The target was human Elongator complex protein 6 (ELP6), with the sequence: MFVELNNLLNTTPDRAEQGKLTLLCDAKTDGSFLVHHFLSFYLKANCKVCFVALIQSFSHYSIVGQKLGVSLTMARERGQLVFLEGLKSAVDVVFQAQKEPHPLQFLREANAGNLKPLFEFVREALKPVDSGEARWTYPVLLVDDLSVLLSLGMGAVAVLDFIHYCRATVCWELKGNMVVLVHDSGDAEDEENDILLNGLSHQSHLILRAEGLATGFCRDVHGQLRILWRRPSQPAVHRDQSFTYQYKIQDKSVSFFAKGMSPAVL

The starting binder was a nanobody, numbered here sequentially along its chain: QVQLVESGGGLVQAGGSLRLSCAASGRTFSRYAMAWFRRAPGKEREFVAAITRSGGSTFYTDSVKGRFTISRDHAKNTVSLQMNSLRPEDTAVYYCAADTSGFYIVEPDEYDYWGQGTRVTVSA

Structure prediction before any mutation:
Amino acid sequence: MFVELNNLLNTTPDRAEQGKLTLLCDAKTDGSFLVHHFLSFYLKANCKVCFVALIQSFSHYSIVGQKLGVSLTMARERGQLVFLEGLKSAVDVVFQAQKEPHPLQFLREANAGNLKPLFEFVREALKPVDSGEARWTYPVLLVDDLSVLLSLGMGAVAVLDFIHYCRATVCWELKGNMVVLVHDSGDAEDEENDILLNGLSHQSHLILRAEGLATGFCRDVHGQLRILWRRPSQPAVHRDQSFTYQYKIQDKSVSFFAKGMSPAVL
Amino acid sequence: QVQLVESGGGLVQAGGSLRLSCAASGRTFSRYAMAWFRRAPGKEREFVAAITRSGGSTFYTDSVKGRFTISRDHAKNTVSLQMNSLRPEDTAVYYCAADTSGFYIVEPDEYDYWGQGTRVTVSA
Repeated sequence: MFVELNNLLNTTPDRAEQGKLTLLCDAKTDGSFLVHHFLSFYLKANCKVCFVALIQSFSHYSIVGQKLGVSLTMARERGQLVFLEGLKSAVDVVFQAQKEPHPLQFLREANAGNLKPLFEFVREALKPVDSGEARWTYPVLLVDDLSVLLSLGMGAVAVLDFIHYCRATVCWELKGNMVVLVHDSGDAEDEENDILLNGLSHQSHLILRAEGLATGFCRDVHGQLRILWRRPSQPAVHRDQSFTYQYKIQDKSVSFFAKGMSPAVL
Repeated sequence: QVQLVESGGGLVQAGGSLRLSCAASGRTFSRYAMAWFRRAPGKEREFVAAITRSGGSTFYTDSVKGRFTISRDHAKNTVSLQMNSLRPEDTAVYYCAADTSGFYIVEPDEYDYWGQGTRVTVSA
């Protein structure tokens, strides 16, 4: 996890709020460092983590996780991390001679619109254990990334329905957290992307948006991060606040630099 | 890099209608989520309505739902606000705003570009 990002979010693994959806998005840059941050953050918080990785391999996350102070291999072996590797599973699902039920079976279908098996996988992975003591602090779902579902032919409504069911189970019923990544295409003709982003923003407590700089990109600044709080942790003072920082990504850390808020229009 | 110019403000009686227009000049109008804000005398700027970059979704503050309609025209680079059943409390300077985030945002500080405003006066 990135300590400087925790400072900006005023949180630590032992103080994190529960029952929340965090939306990660990026435009004209790669925001995947945010996914690595939250994965390591919640593993260090002793949470049960279900990670749906639709593009990158387990090895990719494991290498970065080690730089951030977590062993994904050990977390998976002890039952803390349930990892669904989308690309590896896609090959197995599509080319298997035997058509067994699978969380990613929508990859076999001509109009892959049914995400119920993926939801049931998430629900099963994060369901409470009937033992007397909780082994994990709370359940967490991470998805990297939902834009892959659109690229595979899912409608934004189907993806939003999937997220709504996950929220009802993970956030409301189990009082856990969710973190999802969506890429902003920036294309007004990409209506599905726009519907998905806006639909998720309405459900989100916190939005982290990584943006490429329009001009004047320099070696020491890799992008800007906009932090948008949709609901206060307290009733009044912080509702709908936004903060903008420039950032530089390094091997084991991310540095943030204050950027003045946009001037009020006179 | 976008300039916004509002038009269509004026004096109207309560119960009347008015259509505001916001013309965008410069590049990449299609990259912006667009919004209308208003500032009544002695008050802070408040959110009125927003429309997504694609035009696929619209959002309204509660006090204008069912009376106001926001729309956009990519061919003409315009955003419009149709205001029906106007009330004296709708009297304000109306501002068009644009933001690159693509999100519906109610906070005025989140918008990068603003018009000069157009005055709407609704008489009793």

All structures were computed rather than measured, so every effect on binding should be read as a prediction.

In the first round, T52S+S57I+I105L was predicted to be binding-neutral. The starting nanobody had no reliable placement on ELP6, and these mutations, two in CDR2 and one in CDR3, did not supply one. The starting design remained the incumbent.

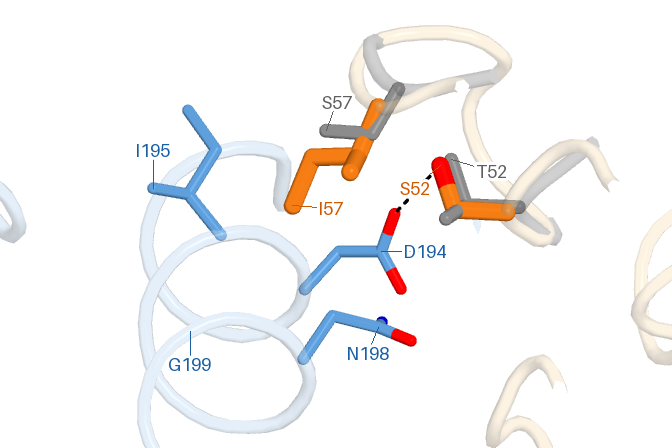
T52S and S57I are shown with target Asp194, Ile195, Asn198 and Gly199, with old side chains in gray, new ones in orange and target residues in blue. Throughout, dashed lines are the polar contacts of just the one model drawn; the discussion ignores those that don't recur across predictions.

According to the model, T52Y+G102A+D109Y did not alter affinity. Despite a new tyrosine in each of CDR2 and CDR3 and the replacement of a flexible CDR3 glycine, the binder still found no definite site, and the mutations were dropped.

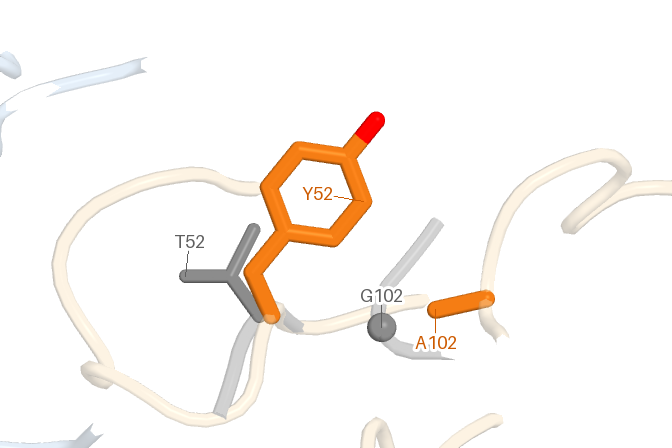
T52Y and G102A are shown with the old binder laid onto the new pose and no target residue near enough to draw.

With T52S+S57Y+I105L installed, the nanobody was predicted to be a far superior binder, and it became the incumbent. In CDR2, Ser52 hydrogen-bonded to target Asp194 and Tyr57 lay against target Asn198 and Gly199, while Leu105 in CDR3 grazed target Arg226 and Leu228. Only position 57 distinguished this variant from the first, so tyrosine made the difference in this background. A glycine leaves a helix surface exposed, which plausibly suited a flat ring better than a branched isoleucine.

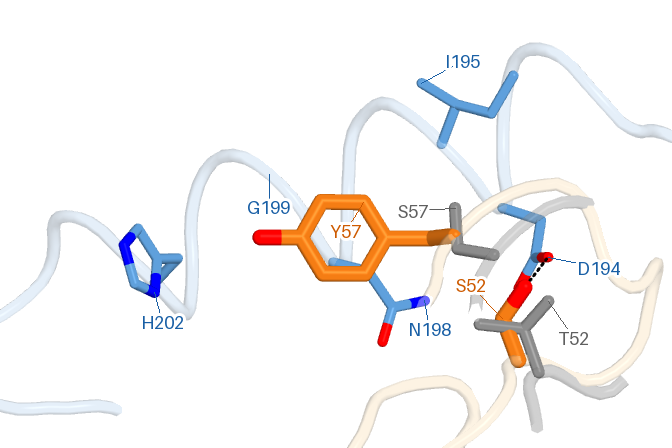
T52S and S57Y are shown with target Asp194, Ile195, Asn198, Gly199 and His202.

Variant R31S+Y57S+V106Y was modelled as probably affinity-lowering and was not kept. It removed Arg31 of CDR1 from beside the like-charged target Lys28, took away the Tyr57 ring, and enlarged CDR3 Val106, which had brushed target Arg230 and Asp240. The binding mode became uncertain, perhaps through loss of the ring, although no mutation was isolated.

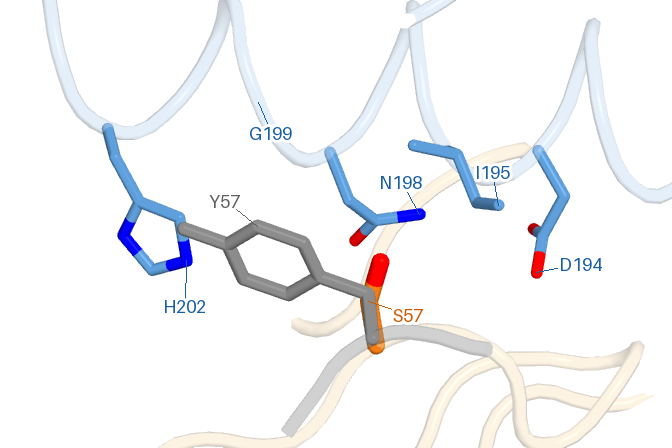
Y57S is shown with target Asp194, Ile195, Asn198, Gly199 and His202.

What R27F+R31K+Y57S did to predicted binding was weaken it greatly, so the incumbent stood. The binder again lost its placement. In CDR1, Arg27 had made no lasting contact and Lys31 preserved the positive charge, so suspicion fell once more on the removal of Tyr57 from the target helix.

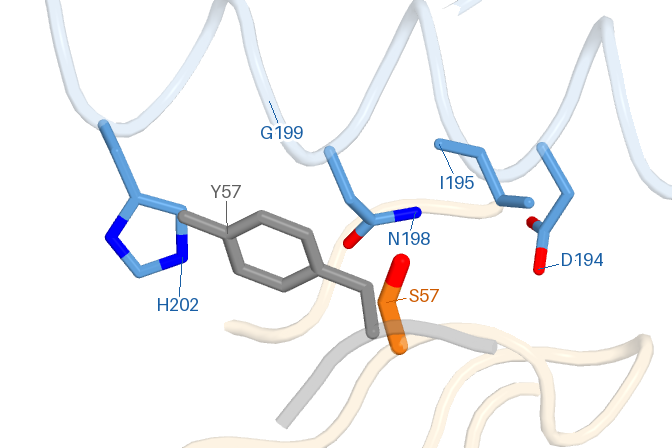
Y57S is shown beside target Asn198 and Gly199, with Asp194, Ile195 and His202 also drawn.

On a quick reading of the prediction, R31S alone seemed binding-neutral, and it was not retained. Serine relieved the like-charge pairing with target Lys28 but made no steady contact itself. Elsewhere, binder Arg53 traded its salt bridge with target Asp194 for packing against Gly186 and Ala188, and binder Thr100 gained a backbone hydrogen bond to target Arg209. These shifts may have cancelled out.

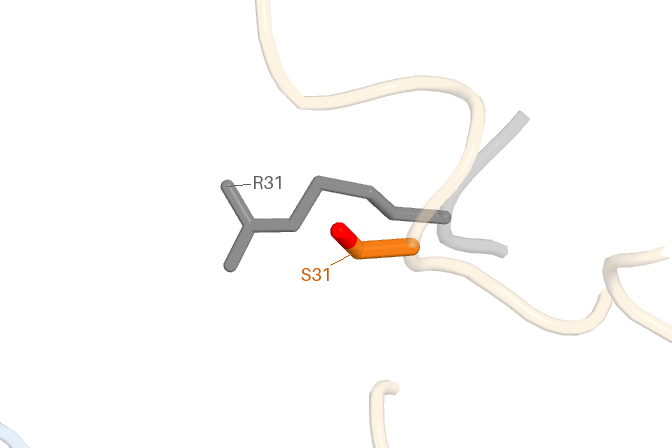
R31S is shown with no target residue close enough to draw.

F103Y+L105M+V106T+E107S, all in CDR3, was a large gain for predicted binding and gave the new incumbent. Tyr103 kept the ring's contacts with target Ser201, Ile207 and Arg209, exchanging Asn198 for Leu197 and Leu228. Met105 rested on target Arg226 and Leu228, which leucine had only skimmed. Thr106 formed backbone and side-chain hydrogen bonds to target Asp240, and Ser107 stayed against that aspartate without the negative charge of glutamate. Hydroxyl groups plausibly suited this acidic spot, but the credit could not be divided among the four mutations.

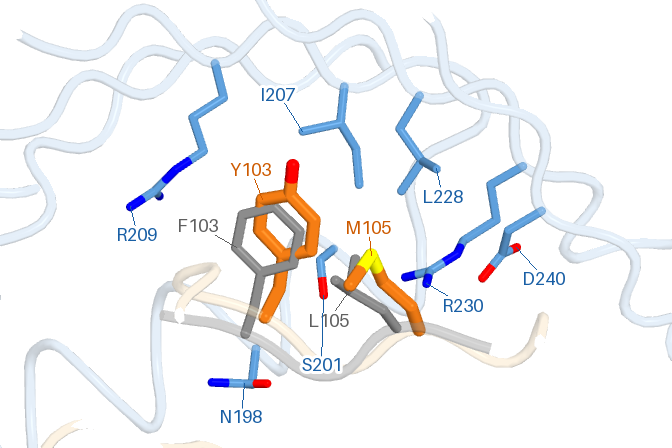
F103Y and L105M are shown with target Asn198, Ser201, Ile207, Arg209, Leu228, Arg230 and Asp240.

Per the model, R53S+Y103D+S107F sharply lowered affinity, and it was discarded. Arg53 in CDR2 had formed salt bridges with target Asp184 and Asp194, which serine could not replace. The variant also put a charge where the binder's ring had met target Leu197 and Ile207, and added bulk beside target Asp240. Any of these could explain why no convincing complex emerged.

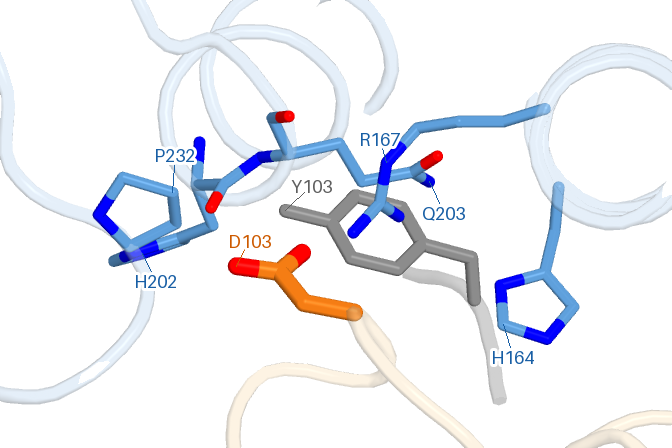
Y103D is shown with target His164, Arg167, His202, Gln203 and Pro232, the old binder laid onto the new pose.

With A33I+K65E+Y103F installed, the design was expected to be a far inferior binder, and it was set aside. Neither Ala33 in CDR1 nor Lys65 in the framework had steadily touched the target, and binder position 103 lost only a hydroxyl group. The earlier contacts did not explain why the placement became unreliable.

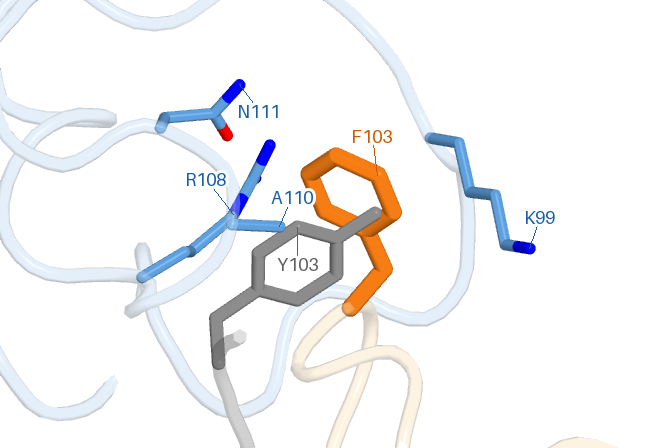
Y103F is shown with target Lys99, Arg108, Ala110 and Asn111, the old binder laid onto the new pose.

Variant R53N+Y104Q+E110S was computed to be strongly affinity-lowering and was rejected. Besides the Arg53 salt bridges, it gave up two well-connected CDR3 side chains. Tyr104 had packed against target His202 and Arg230 and hydrogen-bonded to the histidine, while Glu110 had formed a salt bridge with target Arg226 and a hydrogen bond to Ser242. With all three replaced, the binder had no settled position, though their separate contributions remained unknown.

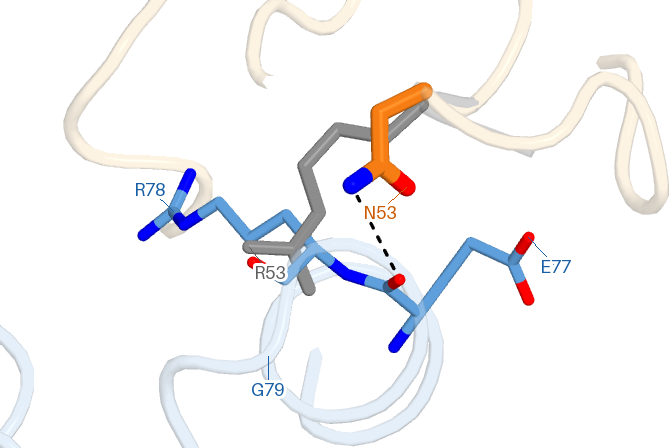
R53N is shown with target Glu77, Arg78 and Gly79, the old binder laid onto the new pose.

The effect of A33V+K65E+Y103F on predicted binding was to strengthen it, and this design became the incumbent. Binder Phe103 kept its contacts with target Leu197, Ser201, Ile207 and Arg209, left Leu228 and reached Leu23 and Cys25, a nonpolar setting that may have favored a ring without a hydroxyl. Binder Val33 and Glu65 made no persistent contact. Because the ninth round differed only in having isoleucine at position 33, that residue accounted for the gap between the two variants, perhaps by crowding the neighbouring binder loops.

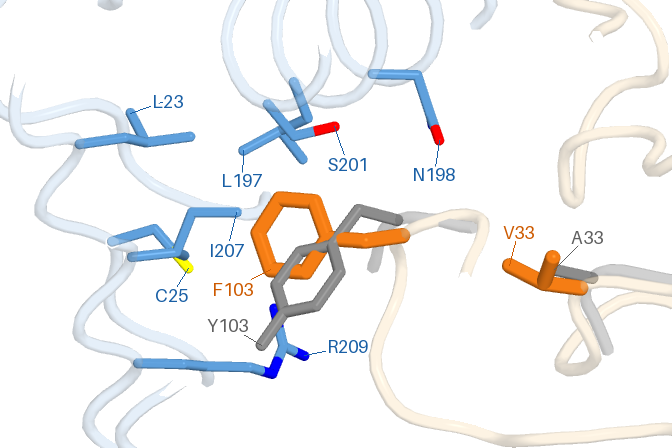
Y103F and A33V are shown with target Leu23, Cys25, Leu197, Asn198, Ser201, Ile207 and Arg209.

In brief, M105F appeared to hurt modelled binding severely, and it was not adopted. Binder Met105 had lain against Leu228 on a target strand, whereas the phenylalanine variant could not be placed with confidence. A rigid ring presumably fitted poorly where a slender, flexible chain had sat.

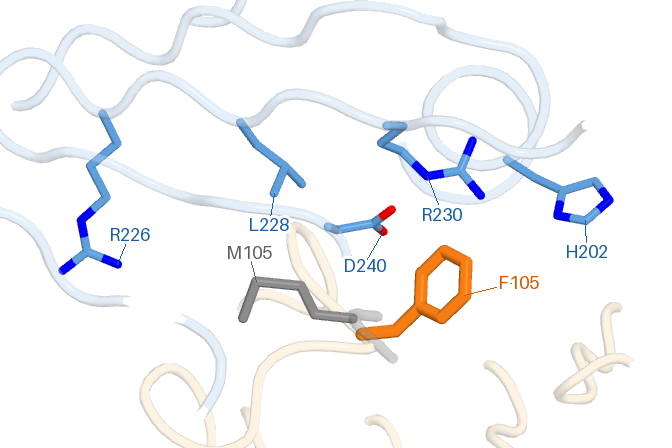
M105F is shown with target His202, Arg226, Leu228, Arg230 and Asp240.

G56K+M105L was a large loss for predicted binding, leaving the incumbent unchanged. Gly56 in CDR2 had sat just within reach of target Glu191, Asp194 and Ile195, so lysine may have lacked room despite its complementary charge. Leucine at binder position 105 had been tolerated earlier, though with only faint contact. Either mutation could have contributed to the loss of a defined binding mode.

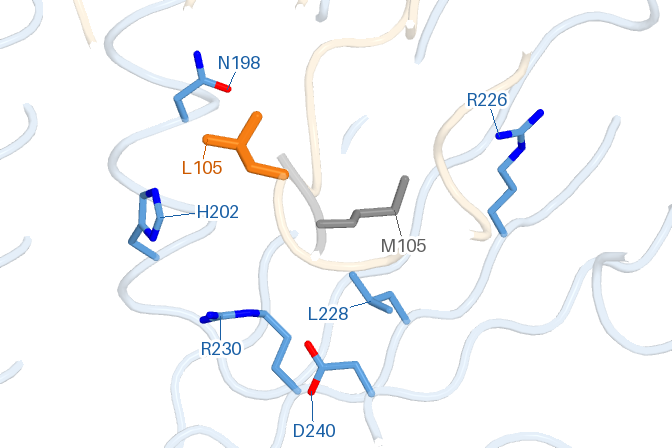
M105L is shown with target Asn198, His202, Arg226, Leu228, Arg230 and Asp240.

In the model, R27F+T100R+D109S greatly lowered affinity, and it was not carried forward. Binder Arg27 and Asp109 had made no stable contact, but Thr100 in CDR3 had lightly touched target Arg209. An arginine there may have brought both repulsion and crowding, a possible but untested reason why the variant found no clear site.

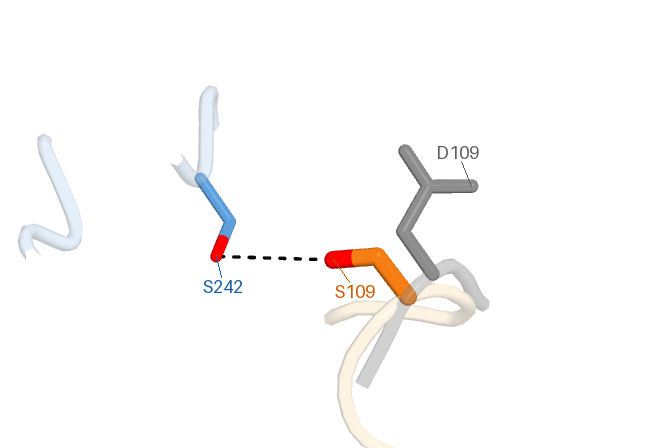
D109S is shown with target Ser242, the old binder laid onto the new pose.

The best design overall came from the eleventh round and carried A33V+T52S+S57Y+K65E+I105M+V106T+E107S, position 103 having returned to phenylalanine. It was predicted to bind far better than the start, with moderate confidence in its interface.

Its sequence was: QVQLVESGGGLVQAGGSLRLSCAASGRTFSRYVMAWFRRAPGKEREFVAAISRSGGYTFYTDSVEGRFTISRDHAKNTVSLQMNSLRPEDTAVYYCAADTSGFYMTSPDEYDYWGQGTRVTVSA

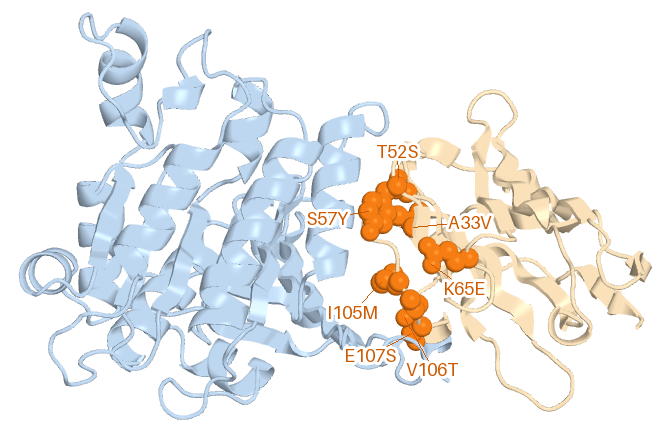
The final complex is shown with the target in pale blue, the binder in pale orange and side chains that differ from the start as orange spheres.

The predictions favored a binder that covered the target helix from Glu191 to His202 and the adjacent strands. In CDR2, this meant serines at 52 and 54 to hydrogen-bond with target Asp194, arginine at 53 to pair with Asp184 and Asp194, and, on the clearest evidence, tyrosine at 57 over Asn198 and Gly199. In CDR3, it meant an aromatic ring at 103 near target Leu197 and Ile207, tyrosine at 104 against His202 and Arg230, flexible methionine at 105 on Leu228, and small hydroxyl residues at 106 and 107 beside Asp240. Acidic binder residues at 99 and 110 paired with target Arg226, as did framework Glu44 with target Arg239.

The predictions most directly disfavored isoleucine at binder positions 33 and 57 and phenylalanine at 105. Less directly, since these mutations came in combination, they argued against serine at 57, a negative charge at 103 or 107, long cationic side chains at 56 or 100, and removal of the salt bridges made by Arg53 and Glu110.